# Designing a minibinder against a molybdopterin synthase subunit

Our target is the molybdopterin synthase sulfur carrier subunit from Anopheles gambiae.

Target sequence: MSNTDSVRVKLLFFAKSRELAGVSGTDDFLVPHAEIKCSELLDLICNRYNLSIIRNNVILAHNEQYCADLSETIRIRNGDELAVIPPISGG

Starting binder: DLKKELKEFLKKKGLNIKVFGFEEKKKSPNSVAYIFAINNKDLEKLKSYSSKKRKGPVKKYDEESKDAEKLVDIVEEFLEEKGLPLAKMVIFKQ

All structures here are computer models, and all effects on binding are predicted from them rather than measured.

## K3T, A37M, F92Y and K93F

Our first candidate makes K3T in the binder's first helix, A37M in its second strand, and F92Y and K93F in its third. These substitutions are expected to hurt relative to the template, our best design so far, which for now remains the starting binder.

In the template, Lys3 and Lys93 hydrogen-bond with the target's Glu64 and Arg18, while Ala37 and Phe92 rest against its Phe14. The candidate cannot be placed reliably on the target, so we cannot see which change matters.

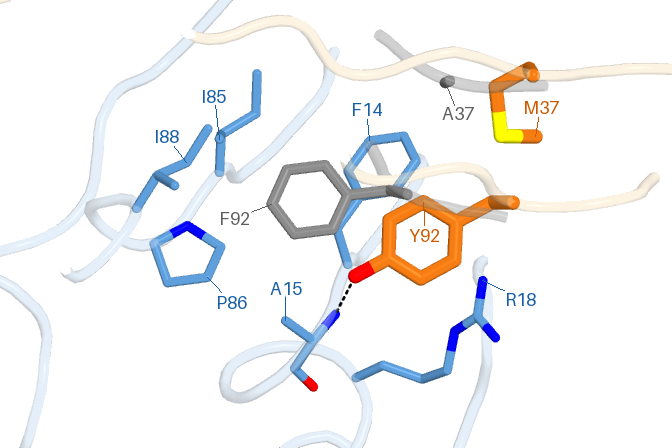
F92Y and A37M near target Phe14, Ala15 and Pro86, with old side chains in gray, new ones in orange and target residues in blue. In every panel, a dashed line is a polar contact in that particular model; the text goes by what most predictions agree on, which may be fewer bonds.

## K18E and F92L

Next we pair K18E, in the first strand, with F92L. The pair is predicted to be damaging and is dropped.

Binder Lys18 normally forms a salt bridge with target Glu81, so a glutamate there may be repelled. Leucine also removes the ring that covers the target's Phe14, Ala15 and Pro86. Without a dependable model of the complex, both explanations remain inferences.

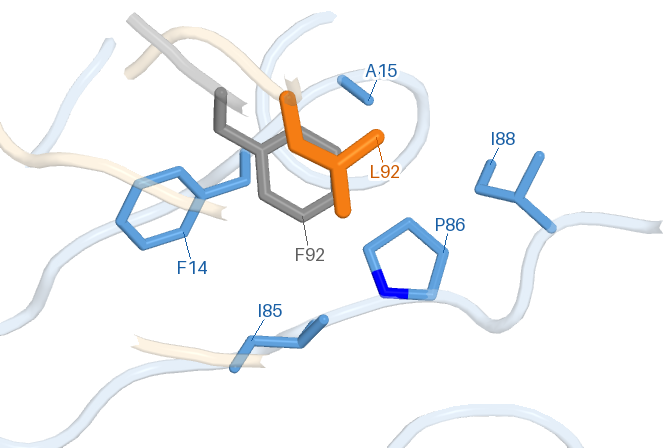
F92L beside target Phe14, Ala15 and Pro86.

## F22V and F92W

What about F22V in the first strand, together with F92W? This is expected to hurt, and the template stays.

Binder Phe22 only grazes target Tyr66, whereas Phe92 sits firmly in the interface. Tryptophan may be too bulky for that spot, but no trustworthy arrangement emerges to show us.

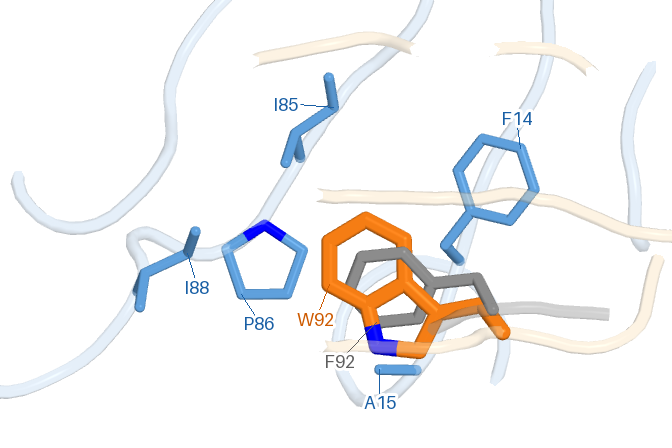
F92W with target Phe14, Ala15 and Pro86.

## F22Y, K60I, V90E and F92Y

Now we combine F22Y, the loop substitution K60I, and V90E and F92Y in the third strand. The set is predicted to be tolerated, with no gain to carry forward.

The binder shifts. Its Tyr22 backbone hydrogen-bonds to target Tyr66, and its Tyr92 bonds to the backbone of target Ala15. Meanwhile, Ile60 loses the lysine's bond to target Ser89, and Glu90 gives up most of valine's packing against target Ile88. Gains and losses plausibly cancel.

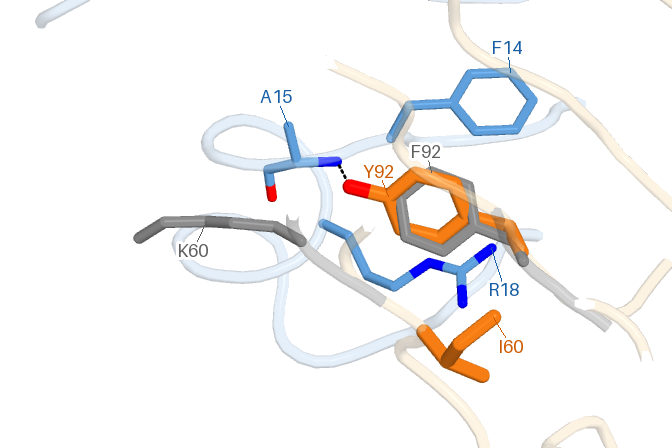
F92Y and K60I with target Phe14, Ala15 and Arg18, the old binder overlaid on the new pose.

## F20Y, F22Y, K60I and F92Y

With F20Y, F22Y, K60I and F92Y, predicted binding is essentially unchanged, so we keep the template.

Binder Phe20, in the first strand, lies across a largely hydrophobic target patch that includes Phe14, Ala61, Ala83 and Ile85. Tyrosine preserves that packing and adds a hydrogen bond to target Glu81. Binder Tyr92 bonds to the backbone of target Pro86, while Ile60 again loses contact. Notice that new hydrogen bonds need not bring a net benefit.

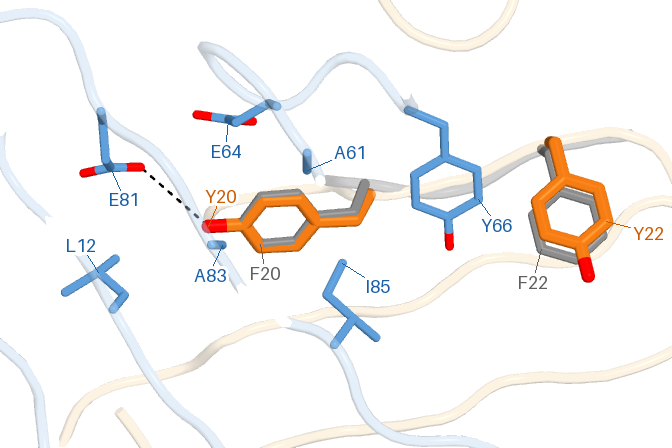
F20Y and F22Y among target Glu64, Tyr66, Glu81 and Ile85.

## F20I, V90R and F92Y

This candidate carries F20I, V90R and F92Y. It is predicted to be advantageous and becomes the template.

The smaller Ile20 keeps only the contact with target Phe14. However, the backbone of binder Phe22 now hydrogen-bonds to that of target Glu64, and binder Lys3 forms a salt bridge with the same glutamate. Perhaps removing the ring lets the first strand settle closer.

Arg90 leans on target Ile88, as valine did. Tyr92 adds packing against target Ile85 and a bond to the Pro86 backbone. We cannot divide the credit among these substitutions.

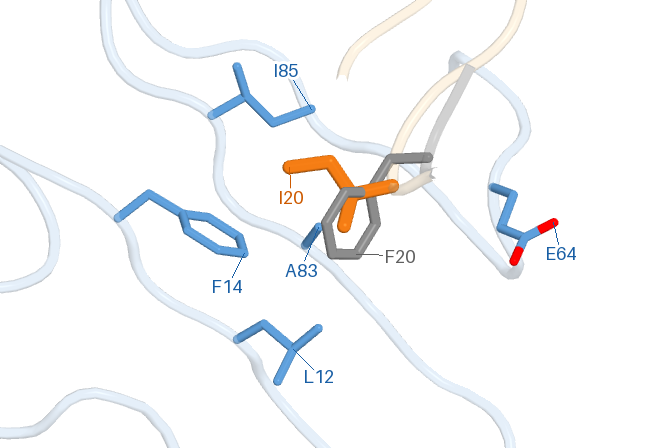
F20I near target Phe14, Glu64 and Ile85, with the old binder superimposed on the new pose.

## E24V, Y34V, I35T and S51E

Take E24V in the first strand, Y34V and I35T in the second, and S51E in a loop. Together they are expected to help, and all enter the template.

Thr35 retains isoleucine's packing against target Tyr66 and Ile85, and hydrogen-bonds to Tyr66 through both side chain and backbone. Threonine is branched like isoleucine but carries a hydroxyl, which suits a tyrosine partner. That is the likeliest explanation, though it is not isolated: binder Val34 merely brushes Tyr66, and positions 24 and 51 have no lasting contact.

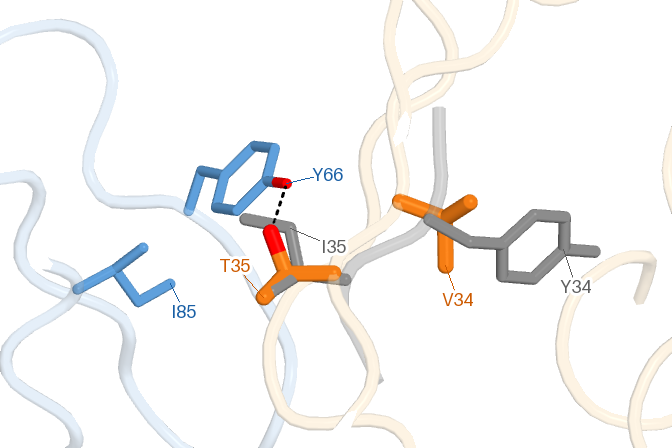
I35T and Y34V beside target Tyr66 and Ile85.

## I20Y, K60Y, L84I and Y92F

Here I20Y and Y92F come with the loop substitutions K60Y and L84I. The combination is predicted to be damaging, and we leave it behind.

Tyr20 touches more of the target than isoleucine does and hydrogen-bonds to its Glu81. Yet the binder moves, and its Lys3 loses the salt bridge to target Glu64. Phe92 also loses contact with target Phe14 and Ile85, along with the bond to Pro86. Neither loop residue engages the target.

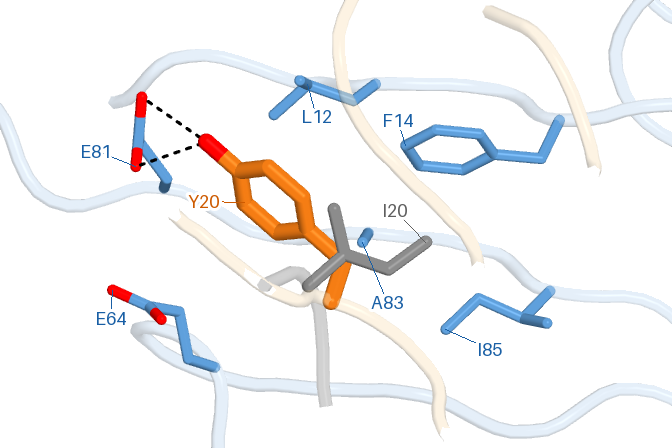
I20Y among target Leu12, Phe14, Glu64 and Glu81.

## I20Y, V34P, P57E and P85N

We see I20Y again, now with V34P and the loop substitutions P57E and P85N. These are expected to hurt, so the template holds.

Once more Tyr20 reaches target Glu81 and the binder shifts, this time separating both Lys3 and Lys7 from their salt bridges with target Glu64. The repetition suggests that a ring at position 20 disturbs how this template sits, although a proline within the second strand could also contribute.

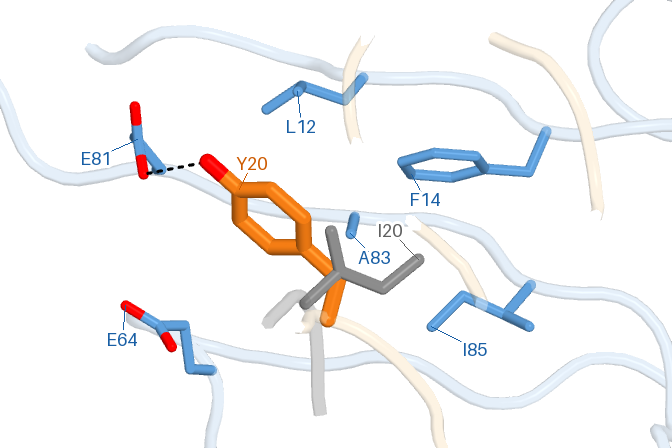
I20Y with target Phe14, Glu64, Glu81 and Ala83.

## F22Y, A33M, V34F and K60S

The next candidate joins F22Y and K60S to A33M and V34F in the second strand. It is predicted to be damaging and is not kept.

Tyr22 gains a backbone bond with target Tyr66, Met33 packs against that tyrosine, and Ser60 meets target Ile88. However, binder Thr35 loses its backbone bond to Tyr66, and binder Val19 comes away from target Glu64. Those losses may outweigh the gains, but the contacts do not settle it.

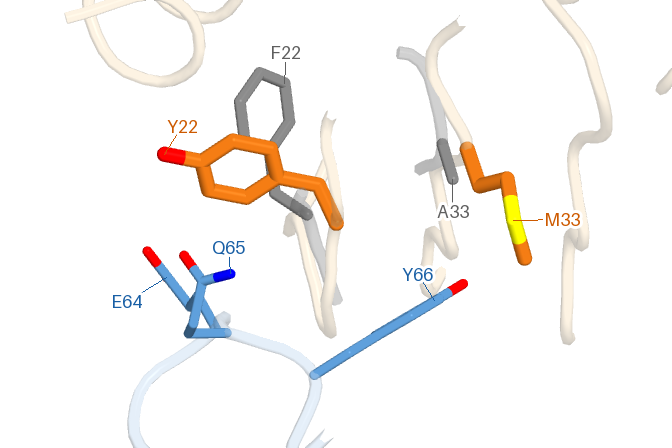
F22Y and A33M near target Glu64, Gln65 and Tyr66.

## I20K and G21V

Consider two neighbors in the first strand, I20K and G21V. They are expected to hurt badly, and we discard them.

In the template, Ile20 rests on target Phe14 and Ile85, and Gly21 lies just within reach of target Ala61, Glu64, Tyr66 and Ile85. Lysine would put charge on a greasy surface, and valine may crowd a tight space. This is inference, since the candidate finds no convincing placement.

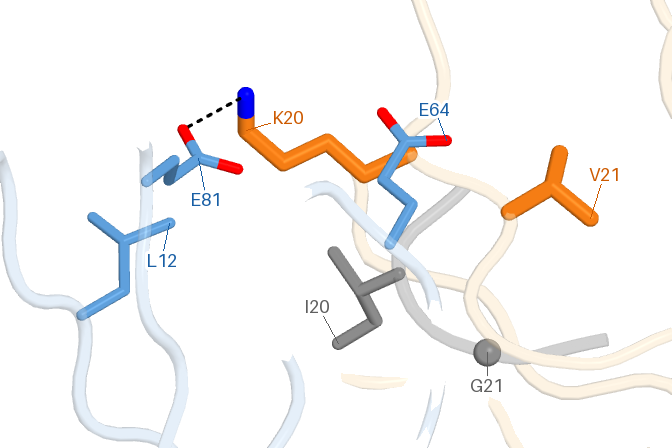
I20K and G21V with target Leu12, Glu64 and Glu81, the old binder overlaid on the new pose.

## S28K and A33M

S28K, in a loop, and A33M are predicted to be tolerated, leaving the template as it is.

Binder position 28 has no stable contact either way, and methionine, like alanine, only skims target Tyr66. Binder Phe22 loses a bond to target Gln65 and Arg90 slips off target Ile88, apparently at little cost.

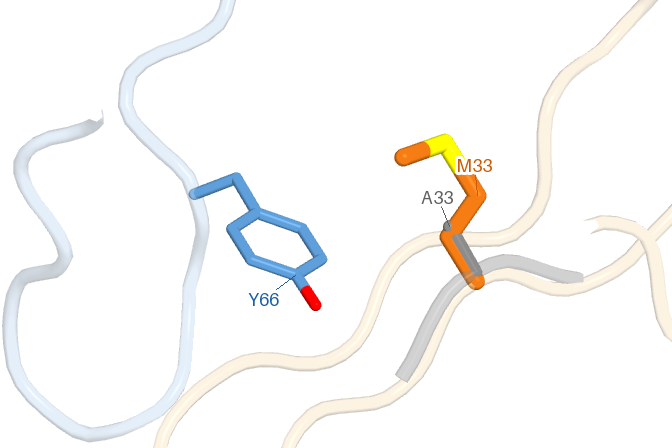
A33M next to target Tyr66.

## V19I, V34A, K60E and R90I

Now V19I in the first strand accompanies V34A, K60E and R90I. The expected effect is neutral, and none is carried forward.

Ile19 and Ile90 maintain the packing against target Glu64 and Ile88, and Ala34 stays marginal. Glu60 gains contact with Ile88 and a bond to the backbone of target Ser89, while binder Asp62 pairs with target Arg18. Against that, binder Tyr92 loses its bond to target Pro86. It looks like an even trade.

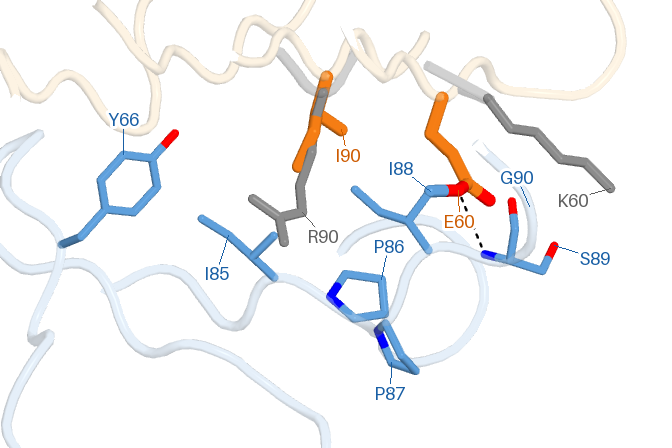
R90I and K60E near target Pro86, Ile88 and Ser89.

## I20M, D62Y and Y92K

What happens with I20M, the loop substitution D62Y, and Y92K? They are predicted to be severely damaging, so the template stands.

Binder Ile20 and Tyr92 both cover target Phe14 and Ile85, whereas Asp62 hardly meets the target. Replacing both packing residues with flexible chains, one of them charged, probably undermines that hydrophobic cluster. We have no reliable complex in which to check.

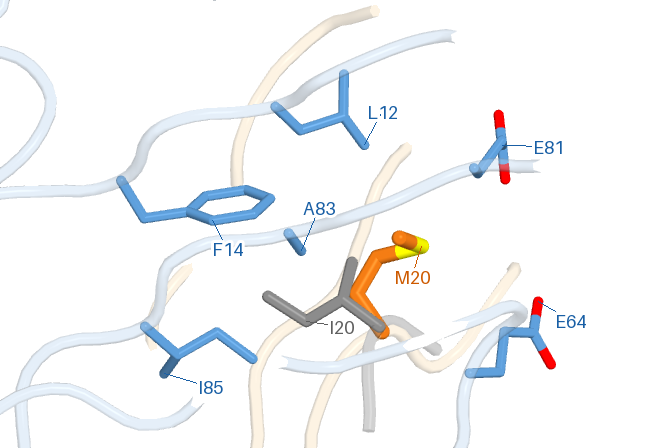
I20M among target Leu12, Phe14 and Ile85.

## F9L, E23I and T35Y

This time we have F9L in the first helix, E23I in the first strand, and T35Y. The trio is expected to hurt greatly and is set aside.

The binder's placement becomes uncertain, so we reason from the template. There, Phe9 has no stable target contact, Glu23 lies against target Tyr66, and Thr35 hydrogen-bonds to it. A bulky tyrosine at position 35 may be unable to reproduce threonine's close fit.

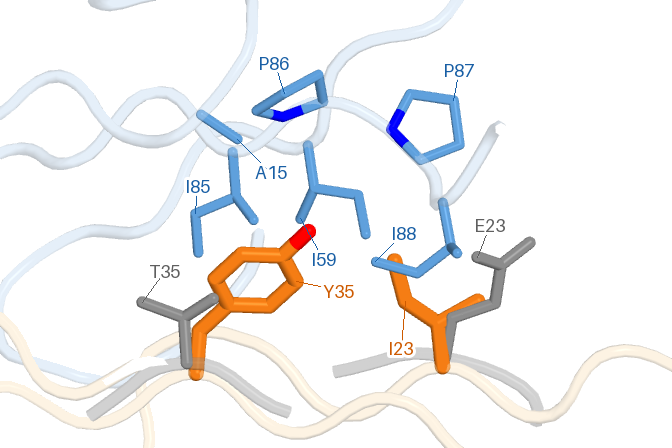
E23I and T35Y with target Ile59, Ile85 and Pro86, the old binder superimposed on the new pose.

## V19I and E23M

Within the first strand, we now pair V19I with E23M. This candidate is predicted to be advantageous and takes over as the template.

Met23 keeps the contact with target Tyr66 and extends to Ala68, a surface that plausibly prefers a long, uncharged side chain to glutamate. Ile19 touches target Glu64 less than valine does. The contacts therefore point toward methionine, although it is not tested alone.

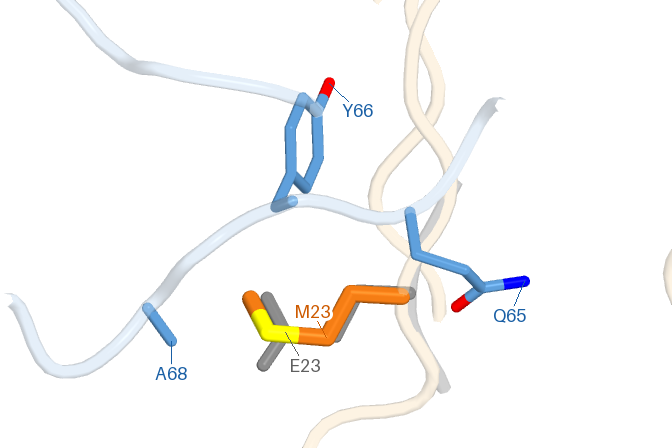
E23M beside target Gln65, Tyr66 and Ala68.

## I19V, M23E, V24P and V34F

Here the reversions I19V and M23E come with V24P and V34F. The set is expected to hurt substantially and is not adopted.

Glu23 no longer reaches target Ala68, Pro24 meets target Gln65, and Phe34 stays peripheral. Binder Thr35 loses its backbone bond to target Tyr66, and Arg90 leaves target Ile88, though binder Asp62 gains contacts nearby. Beyond undoing the previous gain, this candidate may distort the first strand with its proline.

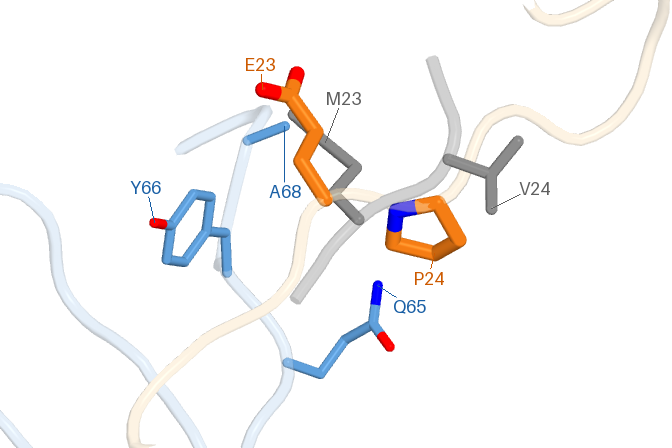
M23E and V24P near target Gln65, Tyr66 and Ala68.

## V19I, F20I, E23M, E24V, Y34V, I35T, S51E, V90R and F92Y together

Our best design overall carries these substitutions. It is predicted to bind far better than the starting binder, with moderate confidence in the modelled interface.

Final sequence: DLKKELKEFLKKKGLNIKIIGFMVKKKSPNSVAVTFAINNKDLEKLKSYSEKKRKGPVKKYDEESKDAEKLVDIVEEFLEEKGLPLAKMRIYKQ

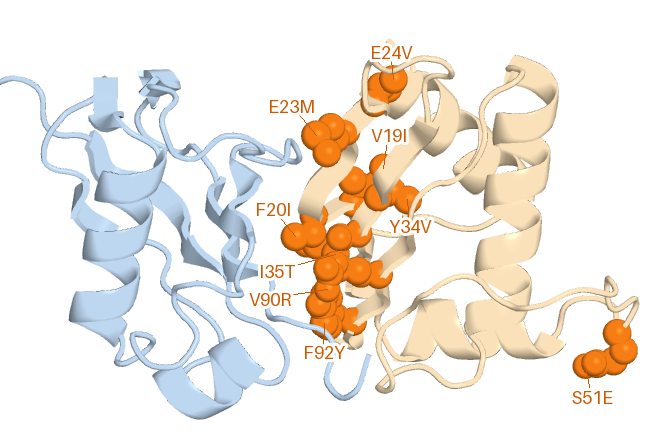
The whole final complex, with the target in pale blue, the binder in pale orange and side chains that differ from the start as orange spheres.

So what does this target want? Since substitutions always come in groups here, each preference is an inference.

The predictions favor hydrophobic cover for the target's Phe14 and Ile85. That means a compact isoleucine at binder position 20 and a tyrosine at 92, which can also hydrogen-bond to the target's Pro86 backbone, with binder Ala37 adding contact to Phe14. Around target Tyr66, they favor a small hydrogen-bonding threonine at binder position 35 and a methionine at 23 that reaches target Ala68.

They also favor keeping the binder's backbone at position 22 paired with target Glu64 and Tyr66, and its Lys3, Lys7 and Lys18 facing the acidic Glu64 and Glu81. Binder position 90 seems more forgiving, since valine, arginine and isoleucine can each rest against target Ile88.

Finally, the predictions argue against lysine at binder positions 20 and 92, glutamate at 18, added bulk at 21 and 35, and proline within the strands. Once the binder is seated with Ile20, they also disfavor tyrosine there: a side chain can gain contacts while the interface as a whole loses out.